# Interface mutations in a nanobody directed at a PilZ domain protein

The target was a PilZ domain-containing protein from Exiguobacterium, modelled with the sequence: MKIKRNESFRYQFDQPVSGEFYLVKEGRRTPVGSMKIHNLSPSGMAIATPLKLPIDRSMSIVVEFSLLPGLEPLKLNGRILHEKWLDDQRLYGILLETMKEEQQQIIDMIKQFVKTTS

The starting nanobody had the sequence: QGQLVESGGGLVQPGGSLRLSCADAGSTSSINLMAWYRQAPGKERELVARISFVGLTKYADFVKGRFTISRDNAKSTLYLQMNSLKPEDTAMYYCARFDYEGAGTTEYWGQGTRVTVSA

The two are predicted to dock like this:
Amino acid sequence: MKIKRNESFRYQFDQPVSGEFYLVKEGRRTPVGSMKIHNLSPSGMAIATPLKLPIDRSMSIVVEFSLLPGLEPLKLNGRILHEKWLDDQRLYGILLETMKEEQQQIIDMIKQFVKTTS
Amino acid sequence: QGQLVESGGGLVQPGGSLRLSCADAGSTSSINLMAWYRQAPGKERELVARISFVGLTKYADFVKGRFTISRDNAKSTLYLQMNSLKPEDTAMYYCARFDYEGAGTTEYWGQGTRVTVSA
């Protein structure tokens, strides 16, 4: 059985949100790095970091973030798909390897962020 | 594209072991998750375990320590080693793959293999 679920919305932050990440390759992980989240959807995000990140098929990224003080952070696995330039800064496109529960957690966190900051 | 076919289910006594397999014919994506779900009679389908293409795993709280998920990317096969089985593990077990290429998520589901743990 095959089910396709289209993603209809990616939230762009007026002010990038801080988070942390580390990379995993062959069971080993890097020290934690800092990132700024520029946009977020149930299956993706765009981040900036002062670190140069590899785009390597054998590597995963683990991100950890909360959109509001006091919310439990989400810790998600992902893949770095590409880098691009936007407004004189380097952004990395991250595919988040999320399942339905995690996708709903992202949606709920964005909804709460919008309510709190609007 | 791709057909997921589970096997390895059966009848086992409490404390016994089973190894489930899932053949994933025709997969072409290298950005995917694979997972085992289960559904007991009268209950909703629930995640048992998942594994990323690069081997990162996550287990439901009720199965951690007794079950081990693994995958062989060269054979396009997913496994679930189930040890110390309990009557509460009786369920239909489903293999799933989640492909993340393109705009959204494509889910592929198998037909399931039955596991019965009977005293």

The site comprised the target's N-terminal segment (Met1 to Glu7), a strand surface including Val24, Ser60, Asn77, Arg79 and Leu95, the loops at Arg57 to Met59 and Glu97 to Met99, and the helical residues Glu102 and Gln103. All structures and effects below were predicted by a model, and real binding may differ.

Each step was compared with the parent, the best design up to that point. Numbering is sequential along each chain and follows no antibody scheme; residues belong to the nanobody unless assigned to the target.

## 1. Asn32Arg and Leu33Ile

Asn32Arg and Leu33Ile altered adjacent CDR1 residues, whose contacts were unknown because the starting design could not be placed reliably on the target. Predicted affinity was lower. The variant's placement was also uncertain, leaving no structural explanation.

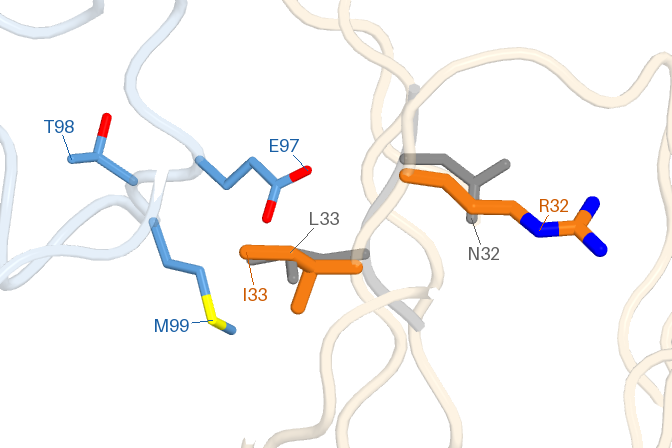
Asn32Arg and Leu33Ile, with old side chains in gray, new ones in orange, and target Glu97, Thr98 and Met99 in blue. These views use one predicted model apiece and draw its polar contacts as dashes; the text follows the consensus of the predictions, so the two can differ.

## 2. Val54Asp

Val54Asp put a negative charge in place of a hydrophobic CDR2 residue with no established contacts. The mutation was predicted to diminish binding. Aspartate is costly to remove from water, but without a dependable model of either complex this explanation remained speculative.

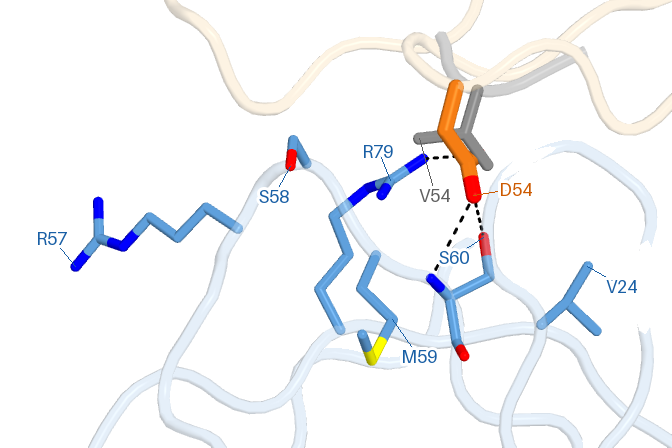
Val54Asp beside target Val24, Arg57 to Ser60 and Arg79.

## 3. Ser30Asp

Ser30Asp introduced a carboxylate into CDR1, where the serine's partners were likewise undefined. The modelled interaction became far stronger, and the variant became the parent. The nanobody now adopted a defined position, with Asp30 forming a salt bridge to target Arg57 and a backbone hydrogen bond to target Arg79. An acidic group beside these basic residues probably helped anchor the loop.

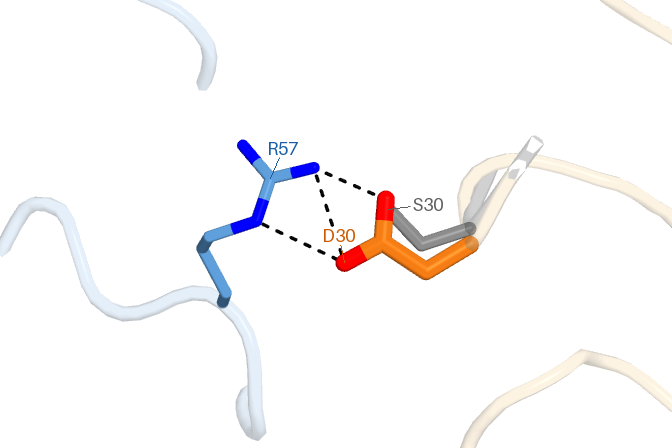
Ser30Asp and target Arg57.

## 4. Asp30Ser and Leu33Ile

Asp30Ser removed the charge paired with target Arg57, while Leu33Ile reshaped a side chain resting against target Met99. Predicted affinity was much lower, and no reliable complex emerged. Loss of the salt bridge may have sufficed, since the starting design, which also carried Ser30, could not be placed either.

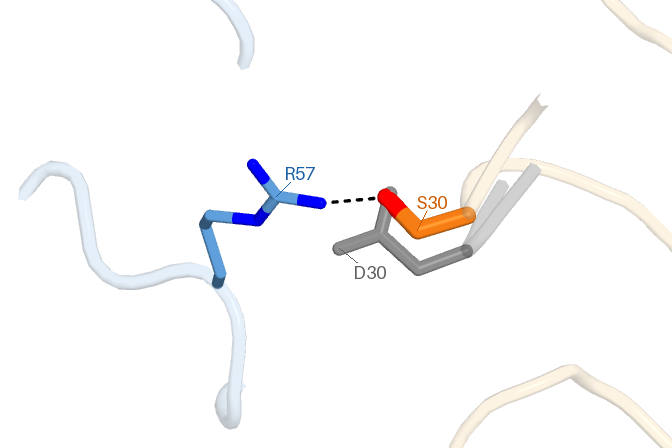
Asp30Ser next to target Arg57.

## 5. Phe98Asp and Tyr100Ala

Phe98Asp and Tyr100Ala replaced two aromatic residues in CDR3. Phe98 had contacted target Met99, while Tyr100 lay against target Leu95, Glu97 and Thr98 and hydrogen-bonded to the backbone of that threonine. The variant was far inferior by the score and lacked a defined binding mode. Neither replacement offers the broad packing surface of a ring, which likely mattered, although their effects could not be separated.

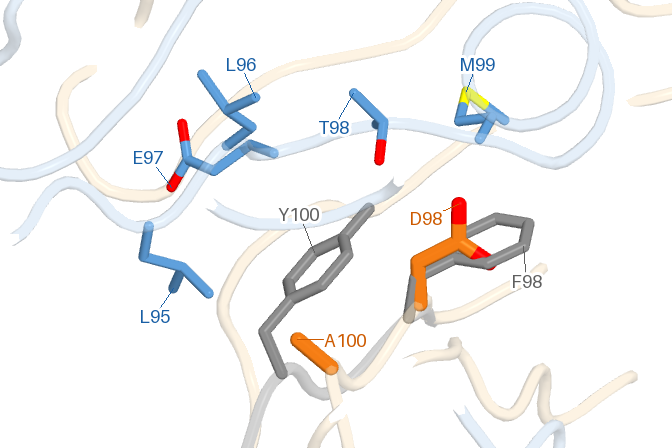
Phe98Asp and Tyr100Ala, superimposed on the parent's pose, with target Leu95 to Met99.

## 6. Asp30Glu

Asp30Glu added a methylene group to the side chain paired with target Arg57. The modelled interaction weakened. Glu30 nevertheless kept both that salt bridge and the backbone hydrogen bond to target Arg79, and Lys58 gained a salt bridge to target Glu102. The contacts did not explain the decline; the longer side chain may simply have fitted less well.

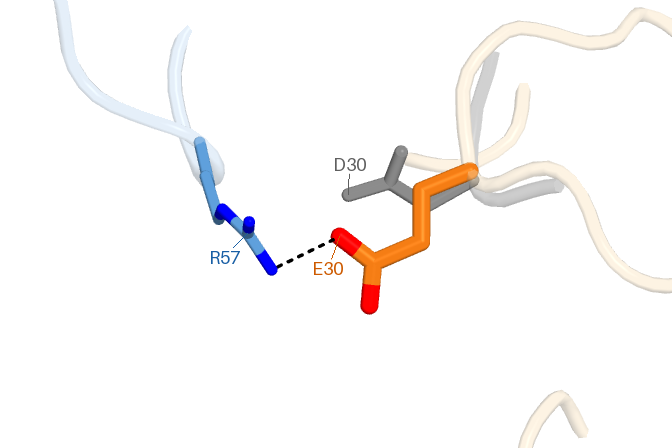
Asp30Glu alongside target Arg57.

## 7. Val54Ser

Val54Ser placed a smaller, polar residue where valine had packed against target Ser58. This was predicted to diminish binding sharply, and the nanobody's position became uncertain. The branched, nonpolar surface of valine apparently supplied packing that serine could not.

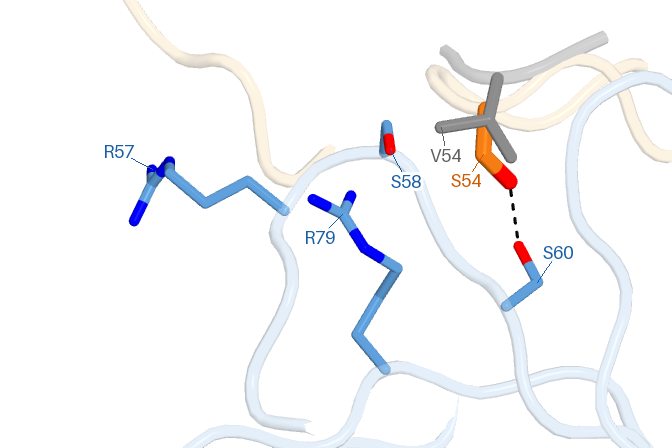
Val54Ser among target Arg57, Ser58, Ser60 and Arg79.

## 8. Asp30Ser and Ala103Gly

Asp30Ser, at the partner of target Arg57, was combined with Ala103Gly, at a CDR3 residue sharing a main-chain hydrogen bond with target Glu7. The pair was inferior by the score, though the complex remained well defined. Ser30 hydrogen-bonded to target Arg57, the backbone bonds to target Arg79 and Glu7 persisted, and Ile31 gained packing against target Arg79. A neutral hydrogen bond was probably an incomplete substitute for the salt bridge. Gly103, the only difference from the starting design, may have helped preserve the arrangement.

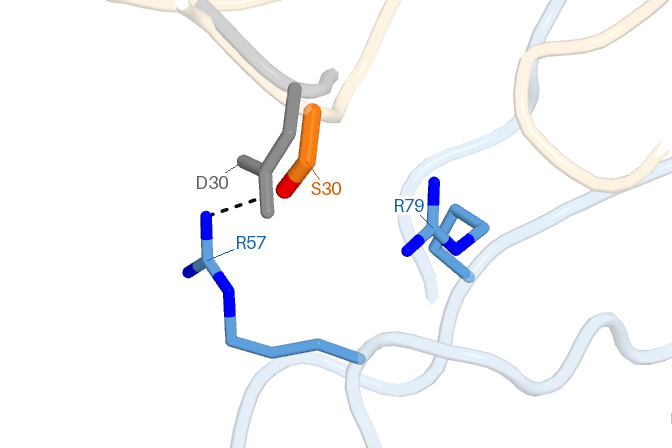
Asp30Ser with target Arg57 and Arg79.

## 9. Ser52Lys and Lys58Arg

Ser52Lys and Lys58Arg changed CDR2 residues that only grazed target Glu97 and Glu102, respectively. Predicted affinity fell steeply, and the model gave no trustworthy arrangement. Despite the acidic neighbours, there may have been too little room for lysine at position 52, but neither mutation was tested alone.

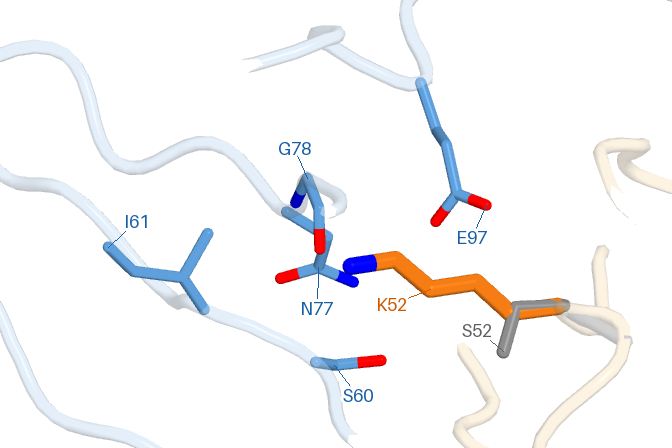
Ser52Lys, overlaid on the parent's pose, near target Ser60, Asn77 and Glu97.

## 10. Phe53Tyr and Phe98Pro

Phe53Tyr added a hydroxyl to a CDR2 ring in marginal contact with target Arg79, and Phe98Pro replaced the ring lying against target Met99. The modelled interaction was much weaker, with no dependable contacts to inspect. Proline could have both removed packing and distorted CDR3, although Tyr53 may also have contributed.

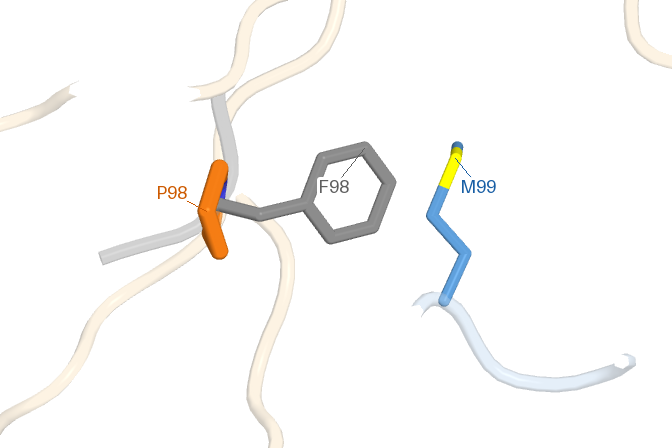
Phe98Pro, placed on the parent's pose, beside target Met99.

## 11. Asp30Ser and Leu56Ile

Asp30Ser again removed the carboxylate facing target Arg57, now together with Leu56Ile at a CDR2 residue touching target Asn77. By the score, this variant was greatly inferior, and its placement was unresolved. As in step 4, the missing salt bridge was a plausible cause, so little could be concluded about isoleucine.

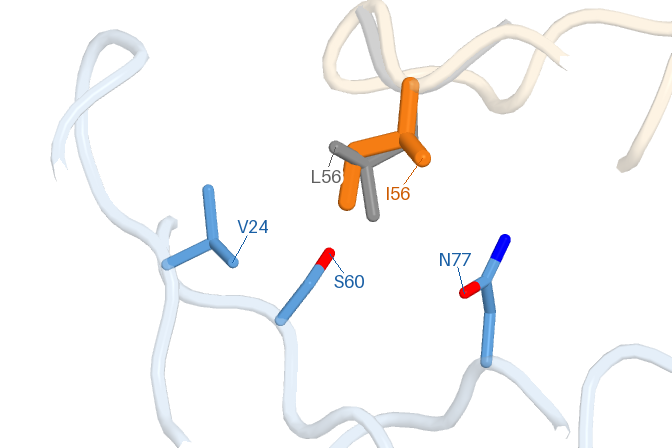
Leu56Ile with target Val24, Ser60 and Asn77.

## 12. Glu101Ser and Gly104Asp

Glu101Ser and Gly104Asp shifted a negative charge along CDR3. Glu101 had no consistent partner, and Gly104 only brushed target Arg5 and Glu7. The mutations were predicted to boost binding, and both joined Asp30 in the parent.

Asp104 packed against target Lys4, formed a salt bridge with it and hydrogen-bonded to target Asn6, whereas Ser101 made no lasting contact. Elsewhere, Ile31, Leu33 and Leu56 gained packing against target Arg79, Glu97 and Val24, respectively. Moving the charge within reach of a lysine was the likely benefit, though the gain could be assigned only to the pair.

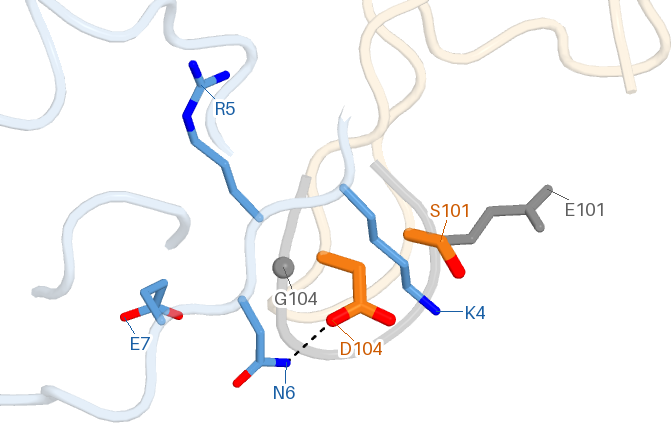
Glu101Ser and Gly104Asp with target Lys4 to Glu7.

## 13. Asp30Trp and Thr105Tyr

Asp30Trp replaced the partner of target Arg57, and Thr105Tyr replaced a CDR3 residue that hydrogen-bonded to target Gln103 and, backbone to backbone, to target Arg5. Predicted affinity was far lower, and the complex was no longer well defined. Loss of the charge and crowding by either large ring were both possible causes.

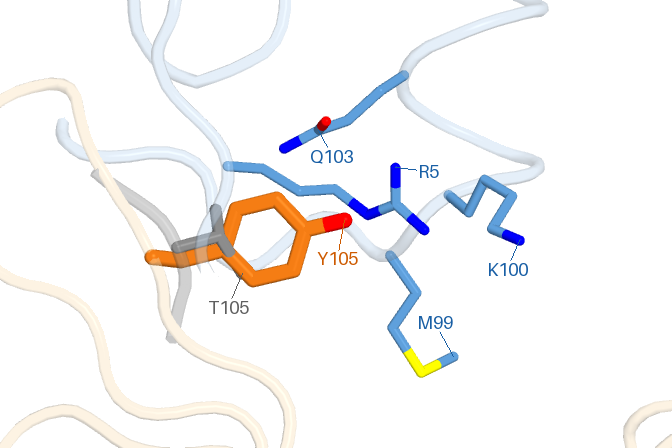
Thr105Tyr near target Arg5, Met99, Lys100 and Gln103.

## 14. Val54Trp and Leu56Phe

Val54Trp and Leu56Phe enlarged two CDR2 side chains, the first in contact with target Ser58 and the second with target Val24 and Asn77. The modelled interaction weakened greatly, leaving no reliable orientation. Since both replacements remained hydrophobic, their size or shape was the more likely difficulty.

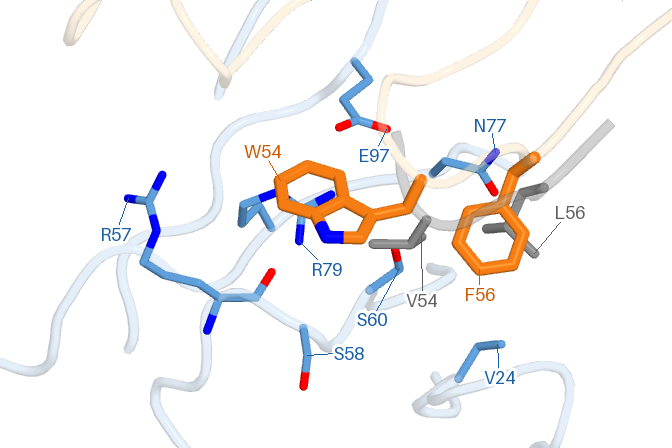
Val54Trp and Leu56Phe with surrounding target residues, including Val24, Ser58, Ser60 and Asn77.

## 15. Tyr100Ser

Tyr100Ser retained a hydroxyl but removed the ring that lay across target Leu95, Glu97 and Thr98. A large loss of binding was predicted, and the variant could not be positioned with confidence. Serine was presumably too short to reproduce either the packing or the hydrogen bond to the backbone of target Thr98. Unlike step 5, this comparison isolated the importance of Tyr100.

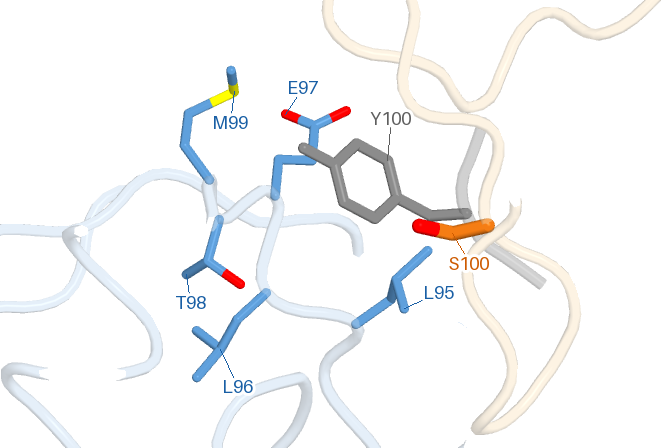
Tyr100Ser facing target Leu95 to Met99.

## 16. Val54Thr and Gly102Pro

Val54Thr exchanged a methyl group for a hydroxyl in the residue touching target Ser58, while Gly102Pro altered a CDR3 residue in light contact with target Ser43 and Leu95. Predicted affinity was higher, and both mutations were kept.

Thr54 hydrogen-bonded to target Ser60, against which Leu56 now also packed. Pro102 made only glancing contact with target Glu7, Leu81 and Leu95, and Asp104 lost its hydrogen bond to target Asn6. Unlike aspartate, serine or tryptophan, threonine preserves the compact β-branched shape of valine, which may have let it add a polar contact while still fitting. Proline may also have stiffened CDR3, and the two contributions were not separated.

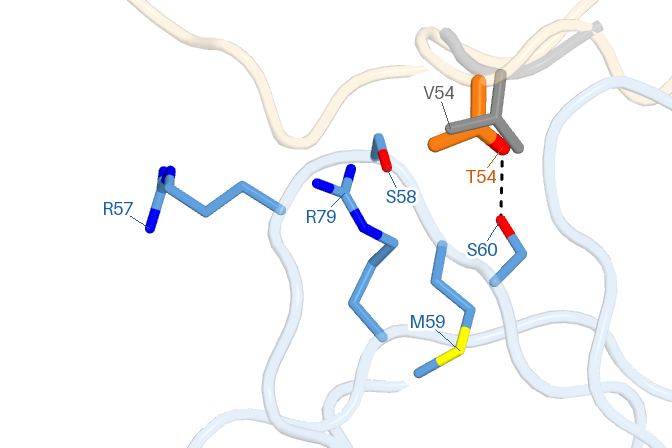
Val54Thr beside target Arg57 to Ser60 and Arg79.

## The resulting design and the preferences of the target

The best design carried Ser30Asp, Val54Thr, Glu101Ser, Gly102Pro and Gly104Asp. It was far superior to the starting nanobody by the score, although confidence in its predicted interface was moderate. Its sequence was: QGQLVESGGGLVQPGGSLRLSCADAGSTSDINLMAWYRQAPGKERELVARISFTGLTKYADFVKGRFTISRDNAKSTLYLQMNSLKPEDTAMYYCARFDYSPADTTEYWGQGTRVTVSA

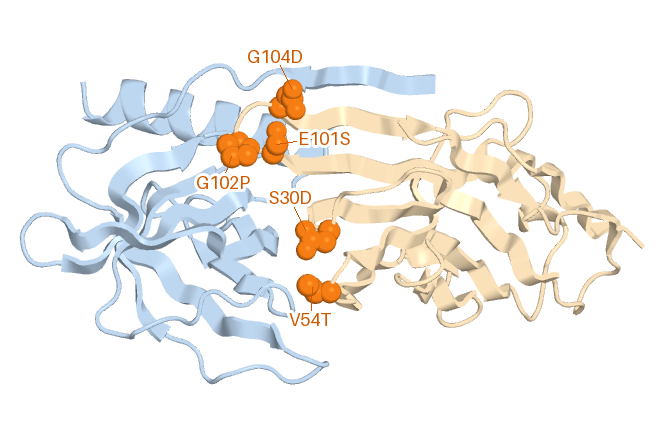
The whole final complex, with the target in pale blue, the nanobody in pale orange and side chains differing from the start as orange spheres.

The predictions favored short acidic side chains opposite basic target residues: Asp30 at target Arg57, where it outperformed serine and glutamate, and, on the evidence of a paired mutation, Asp104 at target Lys4. They also favored aromatic and hydrophobic packing, with Tyr100 across target Leu95, Glu97 and Thr98, and Leu33, Leu47 and Phe98 around target Met99. Arg50 joined this cluster and formed a salt bridge with target Glu102. In CDR2, the preferred combination was a small β-branched residue at position 54 and leucine at position 56, near target Ser60.

Along the target's N-terminal segment, Ala103, Thr105, Glu107 and Trp109 made main-chain hydrogen bonds to target Glu7, Arg5, Ile3 and Met1, respectively, a strand-like pairing probably worth preserving. The predictions argued against removing the charge at position 30, shrinking residue 54 or stripping the rings from positions 98 and 100, with the firmer evidence for Tyr100. Bulkier residues at positions 30, 52, 54, 56 and 105 were also disfavored, though these were tested only in pairs.